# Changes to a minibinder against FliS

The target was the flagellar secretion chaperone FliS from Phycisphaerae.

Target sequence: MNAHGSQEYLRNAVMTASPERLQLMLFDGAIRFATRGREAVVADDLEGAFNALDRAQRITLQLAAGMNREVNPDLVDQMAALYNFVYSRLVDGCVRRQIEPIDEALRVLRHLRETWILLMDKIAEHRASNSLEASAPRPSLSIEG

Starting binder: MKSLKEIVKSMSKEEAEKFLEAMSENPEKMIELLIEEIKEALKDPEYREELVKILRKVPGPQRAVLEKHLPEIFKE

Here is the predicted structure of the unmutated complex.
């Protein structure tokens, strides 16, 4: 039996078009490109490192730009600080050709992803208890592993 | 100061829905933000054929956004 990693995840996220799944897709994209950038730095592939880390930086900026502070300013401010940290460390890792800043950014991105999954589980449990099956085995959400 | 995970764990369902709203745009806008990532994924020959099939099946307003930005994958 083969796993359906990132391809199945992308299919499900786009087909449902739910905001929480699209957001998770952006987190996974940032992690994927930051990981590729890290690997390119290790391999001394300067063009590959720049291209991959630039993509991760752009996703991070897009995540920050998509927030609505008026809905919950305290949480948005906290999230913005985390996104700014991620962005700054990705820039430093790219400019200095160092994996340590990239690993710091990845640690925060994975923390954000885990937090988002907790949020999705809380929302899904509420919605499922209203009218839907709550106990079906969940599809794999792991893309990098 | 509470960590973000602790804040989310302690949220009511209503607070969690508001957090989701604060962090995310509407689905049409989210698709617009993902257009560049979808374009990059379409360049990967391993994923392109399956991704095109998926994109052609997207319904509703999200499809309209995809057709606007990626018209070539919706041509006959």
């Amino acid at each position: 039996m083969n796993a359906h990693g990132s391809q199945e995840y992308l299919r499900n996220a786009v087909m449902t078009a739910s905001p929480e799944r699209l957001q998770l897709m952006l987190f996974d994209g940032a992690i994927r490109f930051a990981t590729r950038g890290r690997e390119a730095v290790v391999a001394d592939d300067l063009e590959g490192a720049f291209n991959a880390l630039d993509r991760a930086q752009r996703i991070t900026l897009q995540l920050a730009a998509g927030m609505n502070r008026e809905v919950n300013p305290d949480l948005v401010d906290q999230m913005a600080a985390l996104y700014n940290f991620v962005y700054s460390r990705l820039v430093d890792g790219c400019v200095r050709r160092q994996i340590e800043p990239i690993d710091e950014a990845l640690r925060v991105l994975r923390h954000l992803r885990e937090t988002w999954i907790l949020l999705m589980d809380k929302i899904a449990e509420h919605r499922a208890s209203n009218s839907l099956e709550a106990s079906a085995p969940r599809p794999s959400l792991s893309i990098e592993g | 100061m509470k960590s973000l995970k602790e804040i989310v764990k302690s949220m009511s369902k209503e607070e969690a829905e508001k957090f989701l709203e604060a962090m995310s745009e509407n689905p049409e806008k989210m698709i617009e933000l993902l257009i560049e990532e979808i374009k990059e994924a379409l360049k990967d020959p391993e994923y392109r054929e399956e991704l095109v099939k998926i994109l052609r099946k997207v319904p509703g307003p999200q499809r309209a956004v995809l057709e606007k930005h990626l018209p070539e994958i919706f041509k006959e």

All structures and binding effects described here were computed, not measured.

## Candidate 1: E21D + S24G

Binder E21 rested on target V71, and loop residue S24 grazed target P19, Q23, G66 and W116. Predicted binding was looser, and the starting design remained the running best. No reliable pose emerged, leaving the cause uncertain.

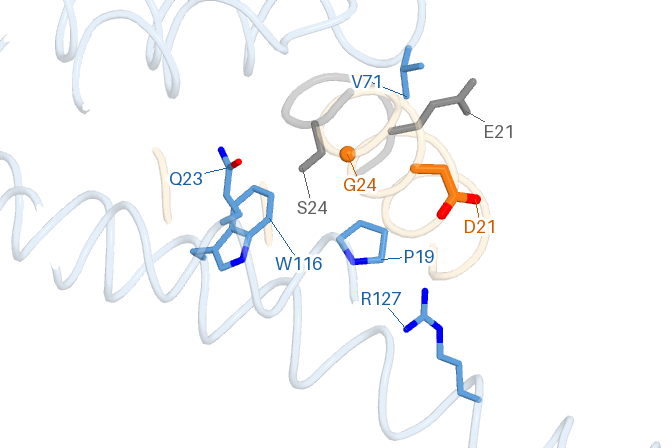
S24G and E21D near target Q23, V71 and W116, with old side chains gray, new ones orange and target residues blue. The close-ups each come from a single predicted structure, whose polar contacts are dashed; the text goes by what most predictions agree on, which may be fewer bonds.

## Candidate 2: I7K + E25L + Q62R

Binder I7 contacted target L75, loop residue E25 lay on target G66, and binder Q62 brushed target A17. When these changes were modeled, the complex was stabilized, and all were kept. L25 added packing on target Q62 and L63 and a backbone hydrogen bond to target Q23. R62 hydrogen-bonded to the target's A17 backbone, while K7 only grazed target Q78. Better nonpolar packing and arginine's reach may both have helped.

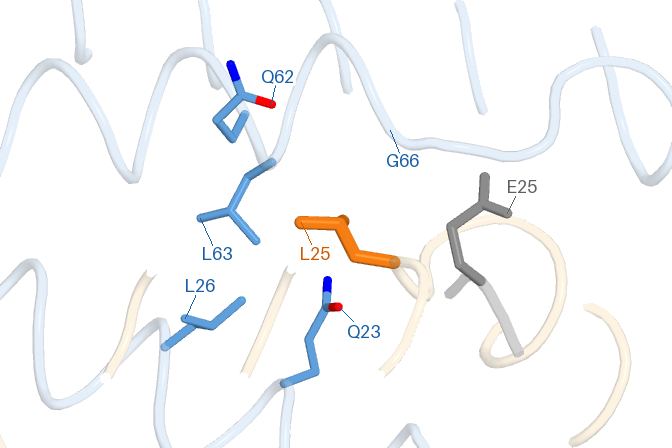
E25L near target Q23, Q62, L63 and G66.

## Candidate 3: S24A + L33A + Y47D + V58A

Binder S24 now hydrogen-bonded to target N68. L33 touched target L26, R55 and Q62, Y47 engaged target Q7, and V58 covered target V14. With these changes, the binder was expected to bind less avidly, so none was retained. A24 touched target W116, but A33 held only target Q62, D47 lost a hydrogen bond and A58 made little contact. These losses may have added up.

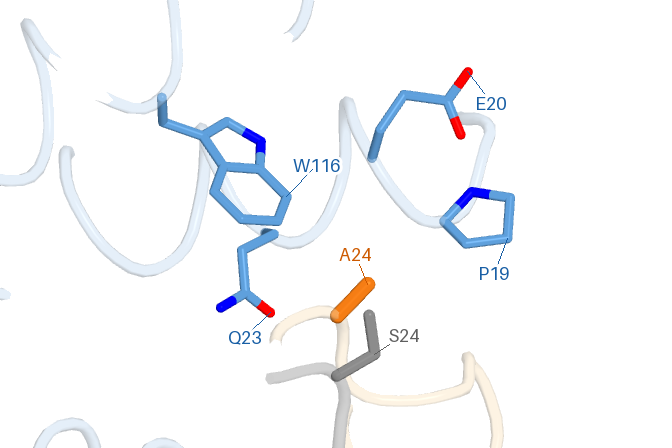
S24A near target P19, Q23 and W116.

## Candidate 4: K43E + I54A

Binder K43 had no lasting target contact, and I54 in helix 4 lay against target R11 and M15. The candidate was predicted to bind more tightly and became the running best. E43 stayed clear, and A54 kept both partners. Binder I38, Y47 and L51 gained packing on target V14, H4 and R11, respectively, perhaps because the smaller alanine let the helices settle closer.

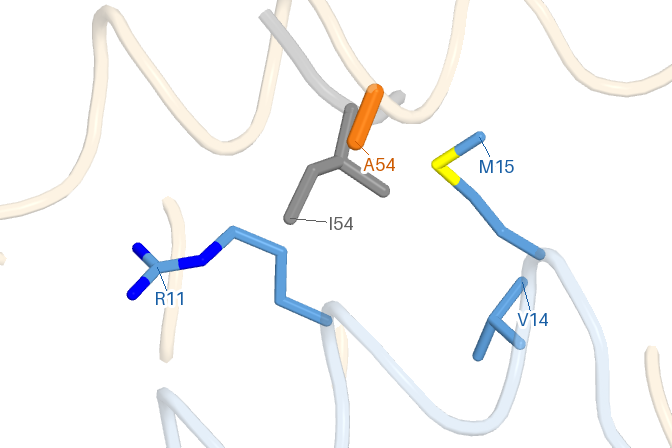
I54A near target R11, V14 and M15.

## Candidate 5: L4E + L20H + E40Q

Binder L4 touched target M79 and T115, L20 sat among target E20, W116, L119 and I123, and E40 formed a salt bridge with target R36. The modeled complex was destabilized, and the changes were dropped. H20 hydrogen-bonded to target E20, E4 lay by target L82, H111 and T115, and Q40 lost the bridge. That loss, or placing polar groups on largely nonpolar surfaces, could have been responsible.

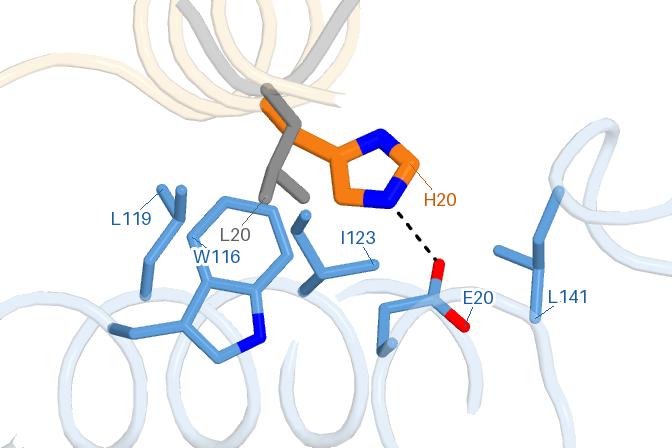
L20H among target E20, W116, L119 and I123.

## Candidate 6: V8I + A16L + A22E + L25E

Binder V8 contacted target L118, L119 and K122, and A16 contacted target K122 and I123. A22 met target N68 and V71, and L25 met target Q23, L63 and G66. Predicted binding was far less avid, and the running best stood. Without a trustworthy pose, crowding by the larger side chains was only a guess.

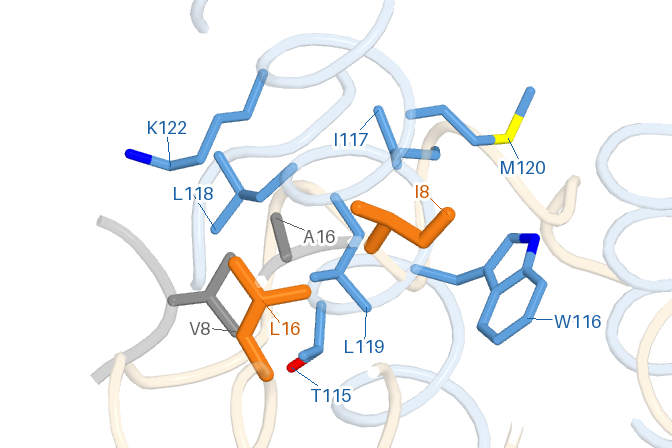
V8I and A16L near target L118, L119 and K122, with the variant laid onto the earlier design's pose.

## Candidate 7: M30Q + L33A

In helix 3, binder M30 nestled among target P19, L22, Q23 and L26, while L33 touched target L26 and Q62. The pair loosened predicted binding and was set aside. Q30 hydrogen-bonded to target Q23 and the P19 backbone, and A33 kept both neighbors. Binder E36 left target R55, but the contacts offered no clear explanation.

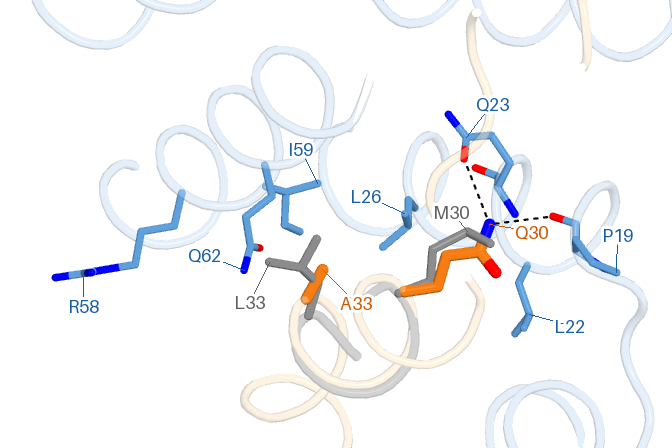
M30Q and L33A near target P19, Q23, L26 and Q62.

## Candidate 8: L4P + E17D + M23W + E50N

Binder L4 lay on target M79 and T115, E17 on target I123, M23 on target M79 and W116, and E50 on target R11. The modeled complex was essentially unaffected, so the running best stayed. W23 reached deep among target F27, M67, L112 and W116 and hydrogen-bonded to target Y83. P4 shifted toward target Q78 and L82, D17 nearly lost contact, and N50 moved to target Q7. Any benefit from tryptophan may have been offset.

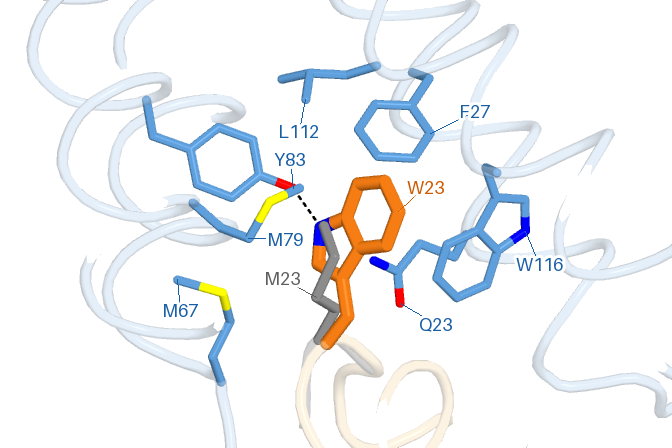
M23W among target F27, M67, Y83 and W116.

## Candidate 9: A22V + E40K

Binder A22 touched target V71 and shared a backbone hydrogen bond with target N68, while E40 paired with target R36. This candidate was expected to bind less avidly and was discarded. V22 added target N72 and L75 as neighbors. K40 put a positive charge beside target R36, making repulsion a plausible cause.

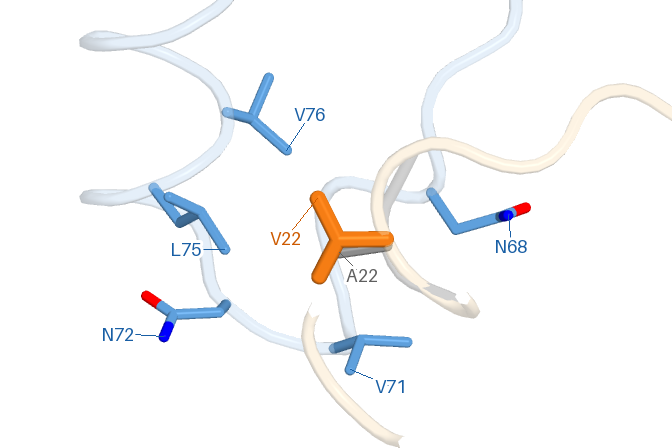
A22V near target N68, V71, N72 and L75.

## Candidate 10: V8I + A16L + A22E

Binder V8 and A16 faced the target helix spanning L118 to I123, and A22 faced the target loop at N68 and V71. Predicted binding was much looser, and nothing was carried forward. I8 and L16 kept their packing, and E22 hydrogen-bonded to target V71 and N72. However, binder V8's and M11's backbone bonds to target K122 disappeared, suggesting that extra bulk displaced the binder. Candidate 6's large predicted loss thus did not require L25E.

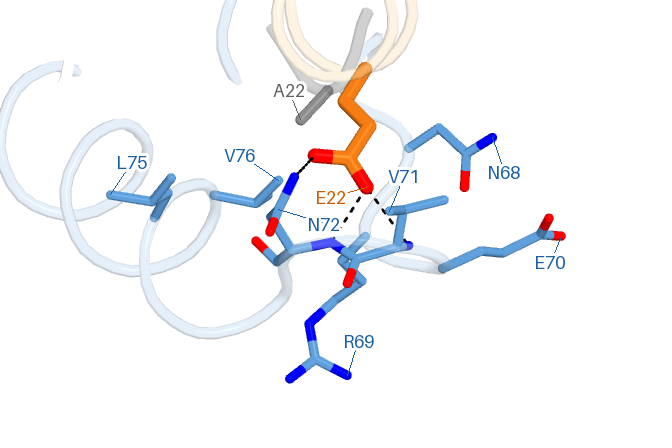
A22E near target N68, V71 and N72.

## Candidate 11: L33A + V58A

Binder L33 contacted target L26 and Q62, and loop residue V58 covered target V14 and M15. The modeled complex was strongly destabilized, so the pair was dropped. A33 lost target L26, and A58 only skimmed target V14. Binder P27, L34 and I38 also lost contacts, so trimming both side chains may have loosened the packing of this particular design.

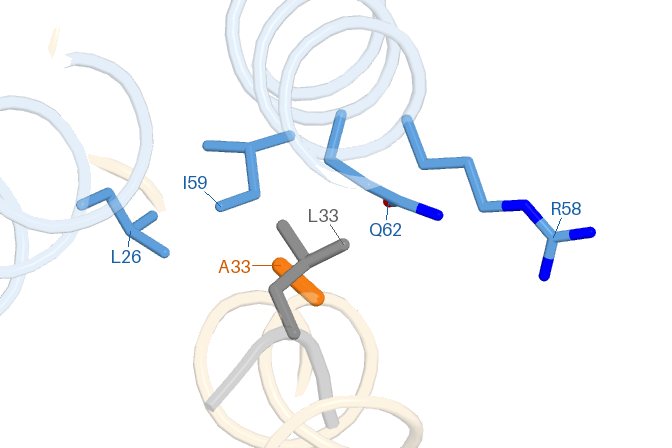
L33A near target L26, I59 and Q62.

## Candidate 12: S24P + M30Q

Binder S24 hydrogen-bonded through its backbone to target N68, and M30 lay among target P19, L22, Q23 and L26. The candidate was expected to bind much as before, and the running best was unchanged. P24 traded that bond for packing on target G66 and M67, while Q30 again bonded to target P19 and Q23. Gains and losses apparently balanced.

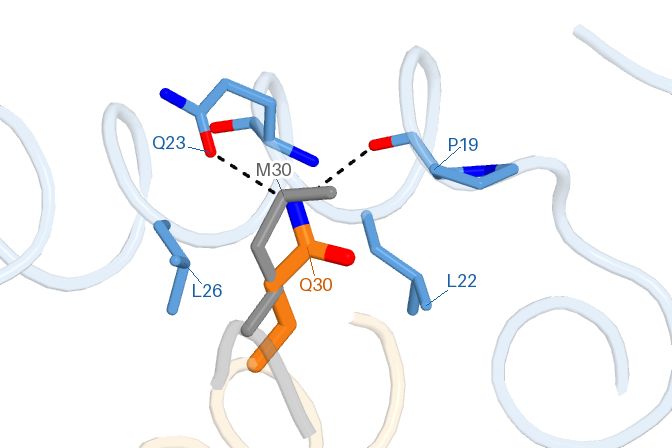
M30Q among target P19, L22, Q23 and L26.

## Candidate 13: A22V + K57E

Binder A22 adjoined target N68 and V71, and K57 leaned on target M15. Predicted binding was about equal to that of the running best, which stayed. V22 extended to target N72, L75 and V76, while E57 lost steady contact. Valine appeared tolerable, pointing toward E40K as candidate 9's likelier problem.

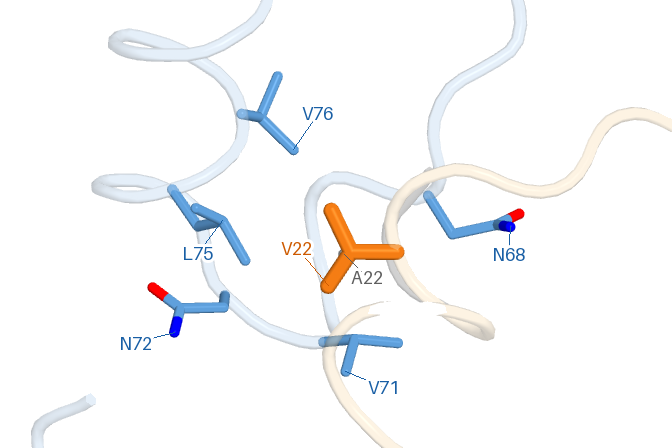
A22V near target V71, N72, L75 and V76.

## Candidate 14: M30Q + Y47N + V58A

Binder M30 occupied the patch around target L22, Y47 engaged target H4 and Q7, and V58 touched target V14 and M15. The modeled complex was stabilized, and all three changes were adopted. Q30 repeated its hydrogen bonds, N47 bonded through its backbone to target Q7, and A58 retained target V14. Binder P59 picked up target M15, and R62 reached the target's A13 backbone. Since M30Q and V58A had also appeared in poorer candidates, the gain probably depended on the combination.

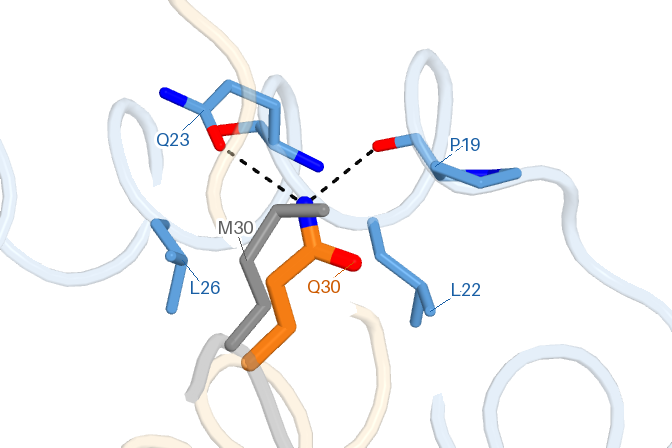
M30Q beside target P19, L22, Q23 and L26.

## Candidate 15: K13H + K57S + R62F

Binder K13 touched target H126, K57 touched target M15, and R62 hydrogen-bonded to the target backbone at A13 and A17. Predicted binding was less avid, so the changes were discarded. H13 kept its partner, S57 lost contact, and F62 packed against target V14, A17 and L22. Phenylalanine cannot donate side-chain hydrogen bonds, which may have mattered, although the salt bridge from binder E40 also vanished.

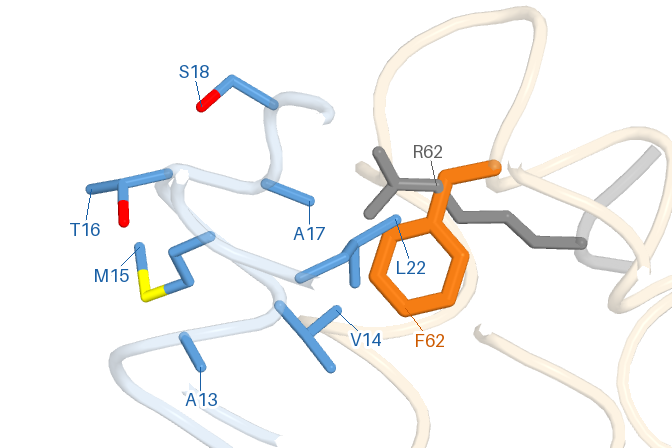
R62F near target A13, V14, A17 and L22.

## Candidate 16: F19L + E21A + S24P + L33A

Binder F19 lay on target L75 and L119, E21 had no steady partner, S24 grazed the target around Q23 and G66, and L33 touched target L26 and Q62. The candidate was predicted to bind more tightly and became the running best. L19 kept only target L119, A21 remained free, and A33 kept only target Q62. P24 packed on target G66 and M67, and binder L25 gained target P19 and W116. A reseated loop may have helped, though no change was isolated.

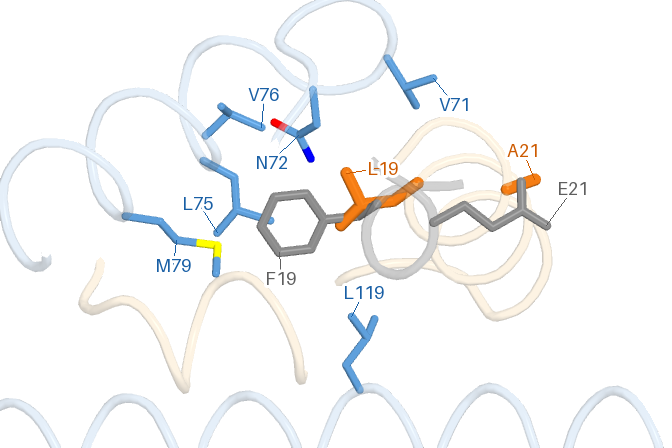
F19L and E21A near target V71, L75 and L119.

## The overall best

Candidate 16 combined the changes from candidates 2, 4, 14 and 16. It was predicted to bind far better than the start, with a confidently modeled interface.

Final binder: MKSLKEKVKSMSKEEAEKLLAAMPLNPEKQIEALIEEIKEALEDPENREELVKALRKAPGPRRAVLEKHLPEIFKE

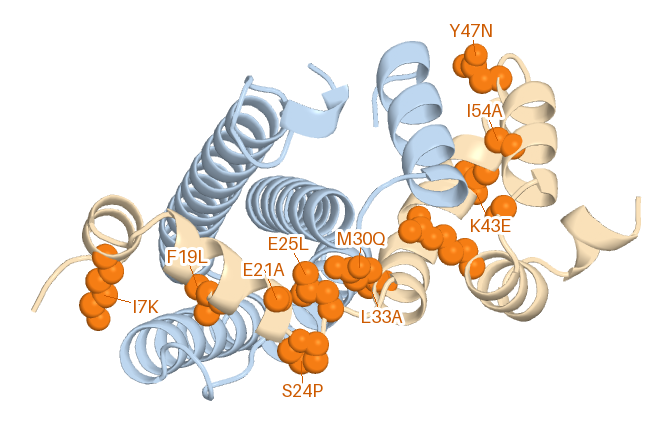
The final complex, with the target pale blue, the binder pale orange and side chains differing from the start as orange spheres.

## What the predictions favored against FliS

The predictions favored nonpolar side chains at binder positions 4, 8, 16, 19 and 20, covering target M79, L118, L119 and I123, with compact V8 and A16 near target K122. Binder M23, P24 and L25 covered target W116, M67 and G66, while I31 and L34 met target L22, M25 and L26. Alanine sufficed at binder position 54.

Favored polar contacts included binder R62 donating to the target's A13 and A17 backbone, and Q30 bonding to target P19 and Q23. Binder E36, E37 and E40 complemented target R55, R32 and R36.

The predictions argued against removing or reversing the charge at binder position 40, making positions 4 and 20 polar, or combining bulkier residues at 8 and 16 with glutamate at 22, though each was tested only in company. L33A and V58A fared poorly as a pair on an earlier design, yet both ended up in the best one, so their value appeared to depend on the surrounding changes.